Our target is the acyl carrier protein from Algoriphagus: MDDTVQTTKEKILETIIGILKKQKRFKDFEITGKTHLDRDLKMNAVEIAKFARGMEVSFGIQITSNTMVFLRDMESLVFYIDTQIFKKITQV

We start from this nanobody, numbered sequentially along its chain: QVQLQESGGGLVQAGGSLRLSCTASGRSISDFTMGWFRQAPGKDREFVAAIDRSGSRTDNAGSVKGRFTISRDNAKNTVYLQMNSLKPEDTAVYYCAALEVRISGGPSPTVYWGQGTQVTVSS

Folding the sequences together gives this model.
């Protein structure tokens, strides 16, 4: 009943933060929509690949390593996930 | 439950411009990632452009990049598609869409569609 109060952005953001925090190094980080993967989290290639894989599984989408190079913060990832969901739903 | 109504379609010559509008009722578009899709006769519906809730981020399909611009005016509850340098290949019914993803154990996406507006580009 309250799904109209919680936006797509907030729900996706909460989900991807949870995915990231499955990696022990990030468990206690304060992570928000403005958090940067490189600047703030200092993620290495292995950590990025694990994060991307978790998001692919959770949302049923494809995320390439090239895509992760261009997406720098959590809000950019949320928008990317939204647009991939749009595209997937319409591909019947 | 949001209702979307497109307008601004029509017949235009190649090289011309057209501006589509999509006005929402029932709910504010500020709650949705908004998009434009199109469907040409005999083809699958394809993604054209998307814009996030604030309007700060956009994505365009490669075939329209540099020619089409999506924008939004949340105060008017309206999304726009500015189409420039139109080609006959852009001929299609253009649909406005609003995306809502609920997460109650996993993602549960819902897309609300408009009725579509015809764009015909003549040579």
């Amino acid at each position: 009943m309250d799904d109209t109060v919680q936006t797509t952005k907030e729900k996706i953001l909460e989900t991807i933060i949870g995915i990231l925090k499955k990696q022990k190094r990030f468990k206690d980080f304060e992570i928000t929509g403005k958090t940067h993967l490189d600047r703030d989290l200092k993620m290495n290639a292995v950590e990025i690949a694990k994060f991307a894989r978790g998001m692919e599984v959770s949302f049923g989408i494809q995320i390439t390593s090239n895509t992760m190079v261009f997406l720098r913060d959590m809000e950019s990832l949320v928008f990317y996930i939204d647009t991939q969901i749009f595209k997937k739903i319409t591909q019947v | 439950q949001v209702q979307l109504q497109e307008s601004g379609g029509g017949l235009v010559q190649a090289g011309g411009s057209l501006r589509l509008s999509c006005t929402a009722s029932g709910r504010s578009i500020s709650d949705f990632t908004m998009g434009w899709f199109r469907q040409a006769p005999g083809k699958d519906r394809e993604f054209v452009a998307a814009i996030d809730r604030s309007g700060s981020r956009t994505d365009n399909a490669g075939s329209v990049k540099g020619r089409f611009t999506i924008s939004r005016d949340n105060a008017k509850n309206t999304v726009y598609l500015q189409m420039n340098s139109l080609k006959p290949e852009d001929t299609a019914v253009y649909y406005c869409a609003a995306l809502e993803v609920r997460i109650s154990g996993g993602p549960s996406p819902t897309v609300y569609w408009g009725q579509g507006t015809q764009v015909t580009v003549s040579s």

Every structure and every shift in binding you meet here comes from computation, not from measurement.

## Candidate 1: P107L and P109Y

We begin with two swaps in the nanobody's CDR3, P107L and P109Y, and together they are predicted to improve binding. The prolines lie against the target's S58 and F59, and its I85 and I89, respectively. Leucine keeps F59 and tyrosine keeps I85. Larger side chains may cover these hydrophobic residues better, though we can't divide the credit. This design becomes the incumbent, the best so far, on which we build.

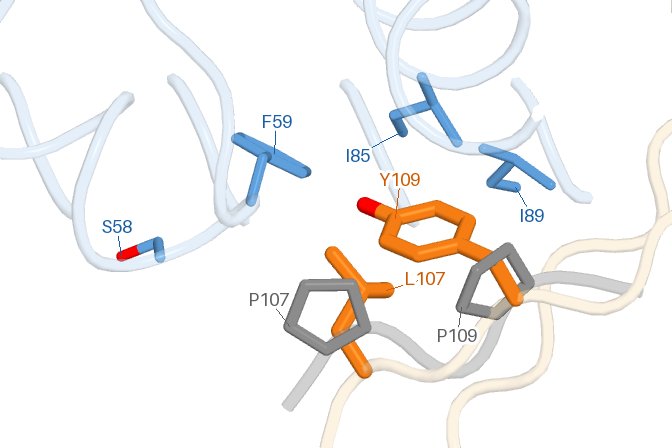
P107L and P109Y beside target S58, F59, I85 and I89, with old side chains gray, new ones orange and the target's residues blue. Dashes in these pictures mark polar contacts in a single prediction; only those that persist from model to model count as bonds in the text.

## Candidate 2: R53H

Over in CDR2, R53H is expected to reduce affinity. In the incumbent, the arginine touches the target's T8 and forms a salt bridge with its D82. Histidine, shorter and mostly uncharged, rests against target T7 and K9 instead. The lost bridge is the likely cost, and we keep arginine.

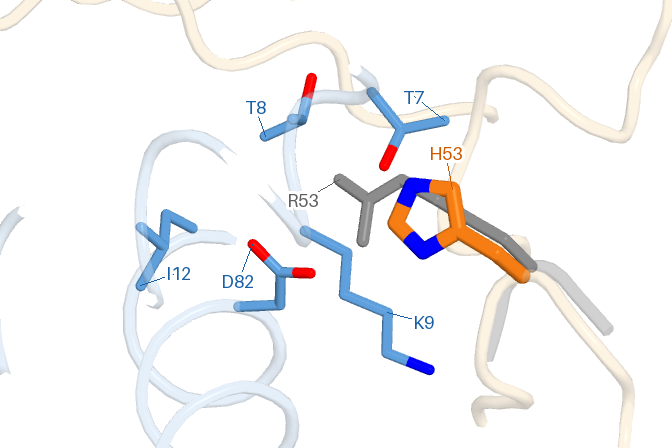
R53H, with target residues T7, T8, K9 and D82.

## Candidate 3: A98V

With A98V in CDR3, the nanobody is predicted to bind worse. Alanine and valine both only graze the target's F86, but the binder's neighboring A97 now loses its contact with that ring. Perhaps the branched side chain disturbs the base of the loop. Alanine stays.

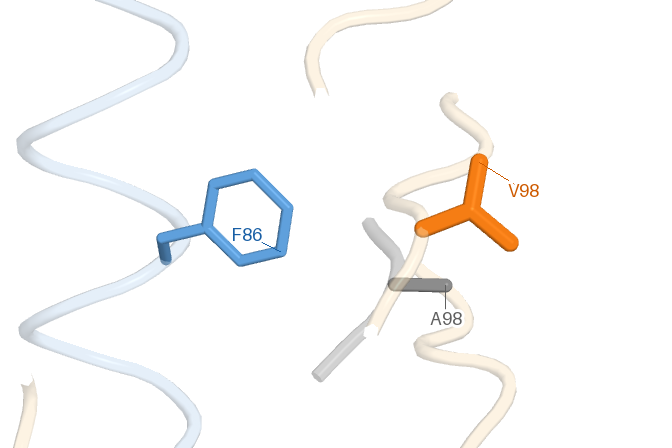
A98V near the target's F86.

## Candidate 4: Y109L

The CDR3 swap Y109L is predicted to weaken binding greatly, so the incumbent stands. Both side chains meet the target's I85, which means the contacts don't explain the drop. One guess is that a broad ring covers this surface in a way leucine cannot.

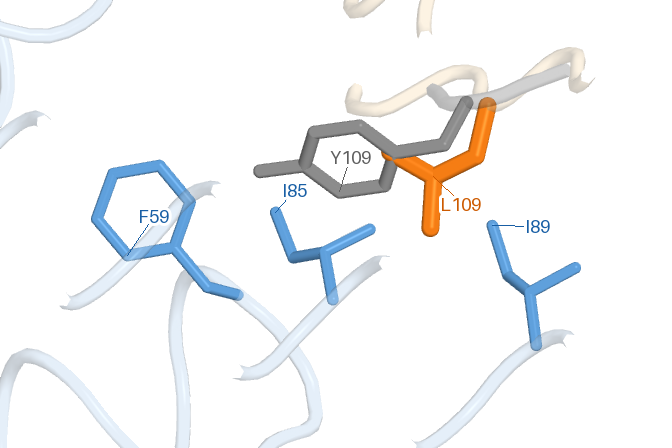
Y109L alongside target F59, I85 and I89.

## Candidate 5: L99I

Now take L99I, also in CDR3, which is predicted to destabilize the complex. Leucine nestles against D82, I85 and F86 on a target helix. With isoleucine, the nanobody adopts a different pose, and this residue meets target I89 instead. Notice that we have only moved a branch, so shape seems to matter here beyond hydrophobicity. We keep leucine.

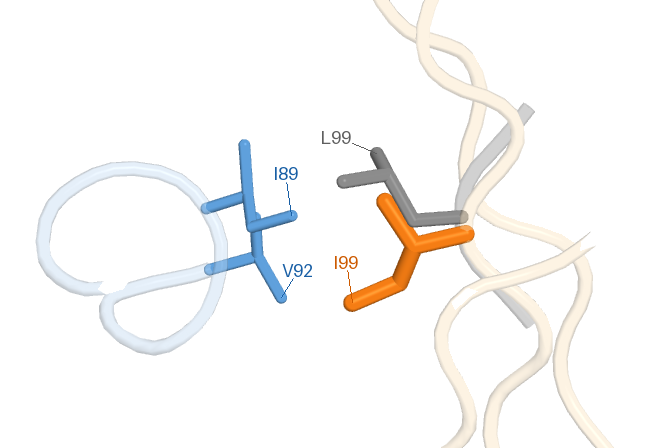
L99I near target I89 and V92, with the old binder laid onto the new pose.

## Candidate 6: V101F

V101F, further along CDR3, is predicted to leave binding about the same. Valine touches the target's T8. Phenylalanine keeps that contact, adds a backbone hydrogen bond to T8, and reaches target I12, F59 and I85. In the binder's framework, F47 gains target F86 while W113 loses target T90. So extra contacts need not bring a predicted gain, and valine remains.

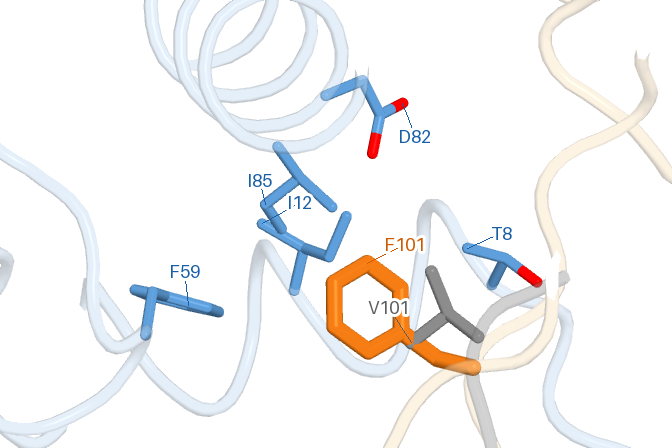
V101F among target T8, I12, F59 and I85.

## Candidate 7: L99N and V101W

Pairing L99N with V101W in CDR3 is predicted to impair binding. The pose changes again. Asparagine gives up leucine's contacts with target D82, I85 and F86 for target I89, hydrogen bonding to its backbone. Tryptophan touches I89 as well as valine's partner, T8. Losing L99 is a plausible cause, but we can't separate the swaps, and neither is kept.

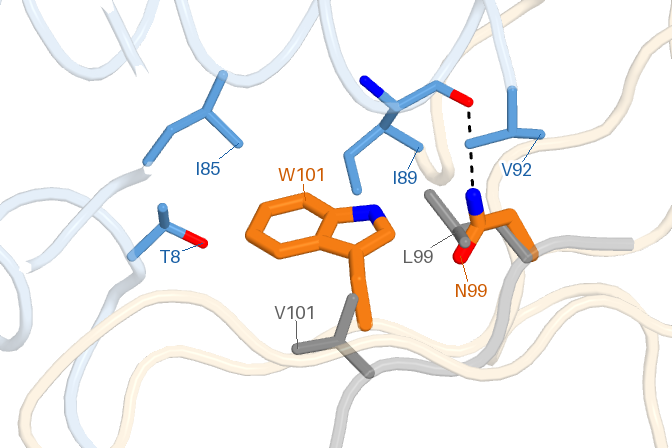
L99N and V101W near target T8, I85 and I89, with the old binder overlaid on the new pose.

## Candidate 8: R57L

Back in CDR2, R57L is expected to enhance affinity. Arginine makes salt bridges with the target's D73 and E75, hydrogen bonds to S76 and leans on F79, but also sits near the target's positively charged K34. Leucine simply rests on S76 and F79, while the binder's D31 gains hydrogen bonds to target T8. Hydrophobic contact and relief from repulsion may outweigh the bridges. This is our new incumbent.

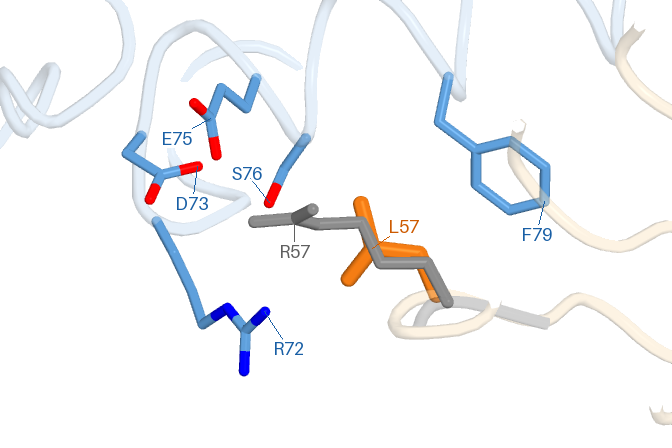
R57L facing target D73, E75, S76 and F79.

## Candidate 9: R53Y and L107W

Combine R53Y in CDR2 with L107W in CDR3, and the design is predicted to bind worse. Tyrosine replaces the salt bridge to target D82 with a hydrogen bond. Tryptophan extends beyond target F59 to I85 and S58, bonding to the latter's backbone. Meanwhile, the binder's D31 loses its hydrogen bonds to T8, and its V111 leaves target F86. The missing charge may be responsible, but tryptophan's own effect is unknown. We keep neither.

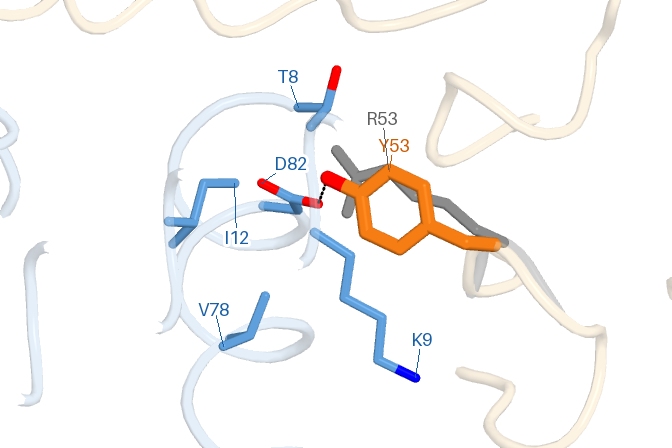
R53Y, with target T8, K9 and D82.

## Candidate 10: L57K and Y109G

L57K in CDR2 and Y109G in CDR3 are together predicted to destabilize the complex severely. Lysine retains target S76 and F79 and adds contacts, including a salt bridge to D73. Glycine, having no side chain, gives up target I85 and scarcely reaches I89. The binder's D31 hydrogen bonds disappear too. Either swap could contribute, and the incumbent holds.

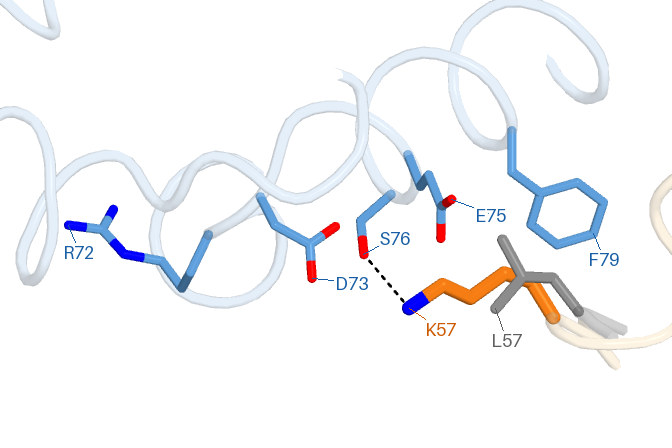
L57K beside target D73, E75, S76 and F79.

## Candidate 11: R53Q and I103P

Next come R53Q in CDR2 and I103P in CDR3, expected to reduce affinity sharply. Glutamine touches target K9 in place of T8 and D82, proline keeps target K11 but loses I12, and the binder's D31 loses its hydrogen bonds. Both the missing salt bridge and a constrained loop backbone could matter. We discard the pair.

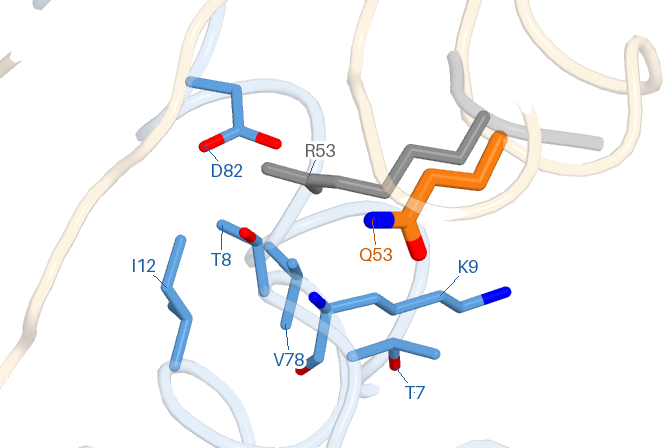
R53Q near target T8, K9 and D82.

## Candidate 12: D52Y and T58S

Two CDR2 swaps, D52Y and T58S, are predicted to impair binding substantially. Aspartate touches the target's F79, and tyrosine spreads onto its E75 and V78 too. Binder position 58 only brushes F79 either way. The bulky ring might displace nearby loops, since the binder's D31 loses its bonds to T8, but neither swap is tested alone. The incumbent stays.

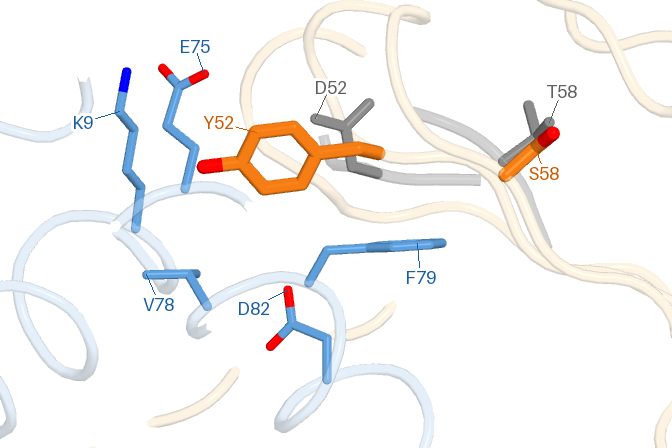
D52Y and T58S, with target E75, V78 and F79.

## Candidate 13: Y109L

Y109L returns, now in a design carrying L57, and is again predicted to weaken binding greatly. The contact with target I85 survives. Elsewhere, the binder's R53 gains target K9, its D31 loses the hydrogen bonds to T8, and its V111 loses target F86. The repeat suggests that hydrophobicity alone is not enough at 109, so tyrosine remains.

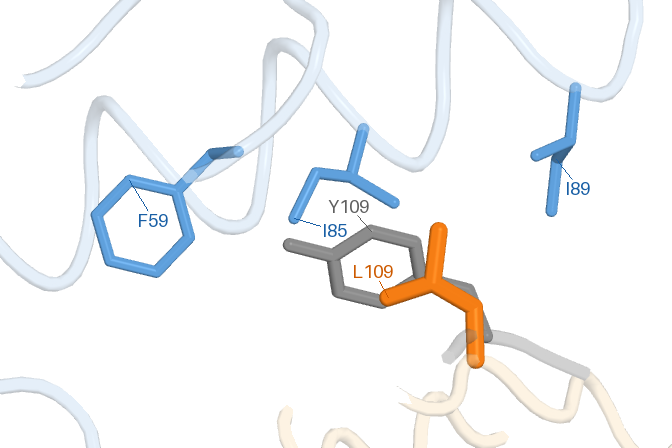
Y109L against target F59, I85 and I89.

## Candidate 14: D59F and Y109W

The design with D59F in CDR2 and Y109W in CDR3 is predicted to bind worse. Phenylalanine touches target F79, T83 and K87 but forfeits aspartate's salt bridge to K87. Tryptophan keeps target I85 and adds K88. Framework contacts shift, and the binder's V101 leaves target T8. The lost charge pair or the larger ring could be the cost, and we carry neither forward.

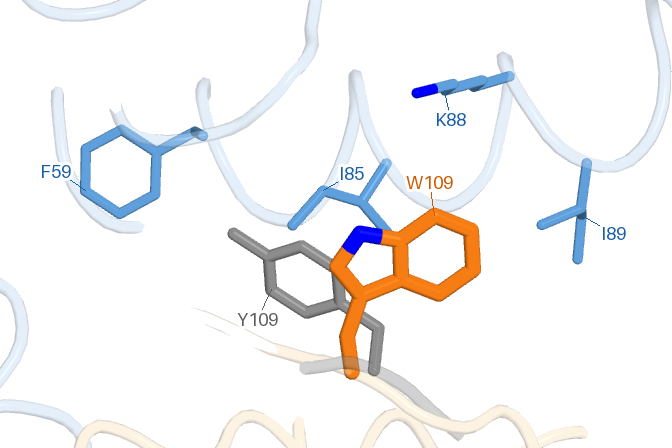
Y109W beside target I85, K88 and I89.

## Candidate 15: L107F

L107F in CDR3 is predicted to strengthen binding. Where leucine touches only the target's F59, phenylalanine spans F59 and I85, and an aromatic ring plausibly fills that hydrophobic patch better. The binder's F37 and W113 also gain target I89, and its F47 gains F86, although its V111 loses F86 and W113 loses T90. This becomes the incumbent.

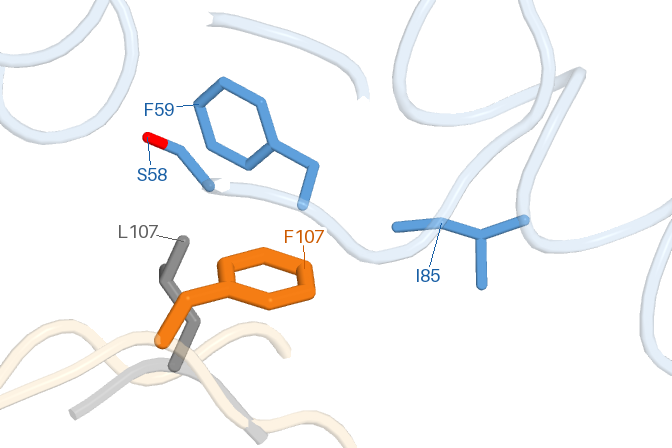
L107F, with target S58, F59 and I85.

## Candidate 16: S104D

For S104D in CDR3, affinity is expected to stay essentially unchanged. Serine has no lasting contact with the target, whereas aspartate forms a salt bridge with target K11. At an exposed site, such a bridge may only repay the cost of shedding water. We stay with serine.

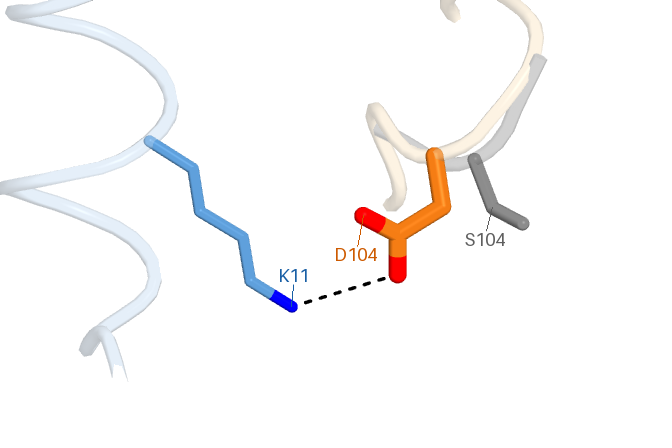
S104D next to the target's K11.

## Candidate 17: V111F

V111F, late in CDR3, is predicted to destabilize the complex. Valine touches target I89, and phenylalanine adds I85 and F86. The binder's F107 and Y109 gain contacts too, but its F47 and A97 lose target F86, and its I103 loses target I12. The ring may be crowding its neighbors out of place, so valine is retained.

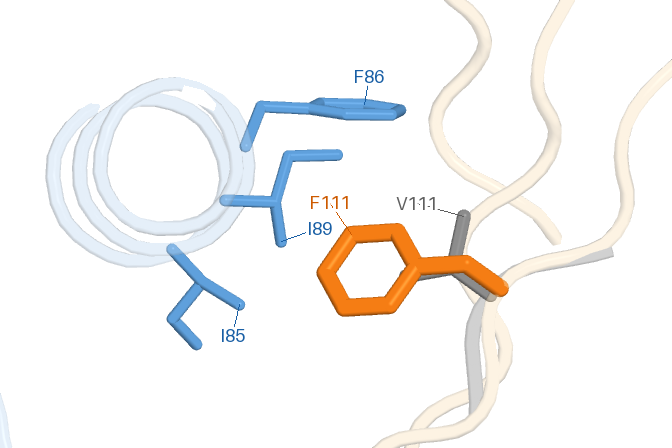
V111F among target I85, F86 and I89.

## Candidate 18: R53N

The CDR2 swap R53N is predicted to impair binding severely. Asparagine touches target K9, giving up T8 and the salt bridge to D82. The binder's D31 also lets go of T8, and new backbone hydrogen bonds from its L99 and V101, to target T8 and K11, apparently don't compensate. Arginine's reach and charge both seem useful, and it stays.

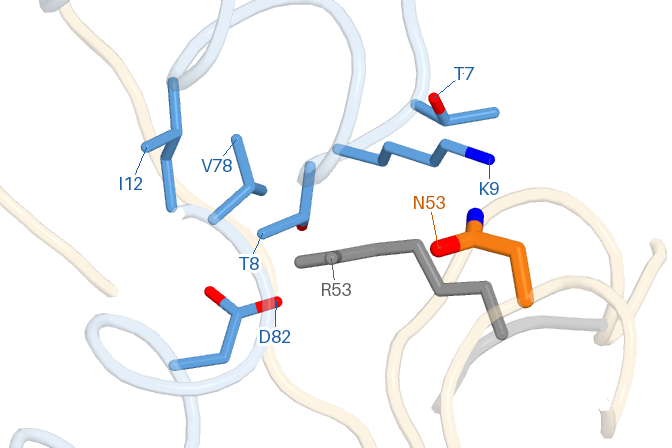
R53N near target T8, K9 and D82.

## What this target wants

The best design overall carries R57L, P107F and P109Y, and is predicted to bind far better than the starting nanobody, with a confidently modelled interface.

Here is its sequence: QVQLQESGGGLVQAGGSLRLSCTASGRSISDFTMGWFRQAPGKDREFVAAIDRSGSLTDNAGSVKGRFTISRDNAKNTVYLQMNSLKPEDTAVYYCAALEVRISGGFSYTVYWGQGTQVTVSS

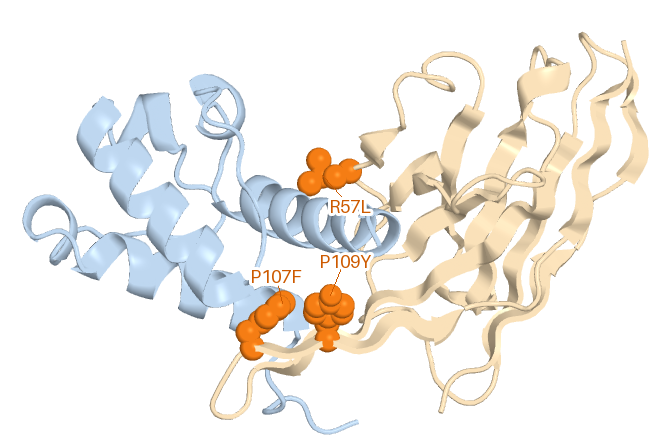
The whole final complex, with the target pale blue, the binder pale orange and side chains that differ from the start as orange spheres.

So what do the predictions favor? First, hydrophobic cover for the target's F59, F79, I85, F86 and I89. On the binder, that means phenylalanine at 107, tyrosine at 109, leucine at 99, and leucine over arginine at 57. Framework residues F37, F47 and W113 extend that surface, though none is varied here.

Second, they favor selected polar contacts. Every design that replaces the binder's R53 loses the salt bridge to target D82 and is predicted to bind worse. The binder's D31, T33 and D59 pair with target T8, D82 and K87, respectively, although no swap isolates their worth.

Finally, they argue against trading the ring at binder position 109 for leucine, reshaping 99, or adding bulk at 98 and 111. A larger side chain or a new salt bridge is no guarantee of a predicted gain, so for each new contact, check what its neighbors give up.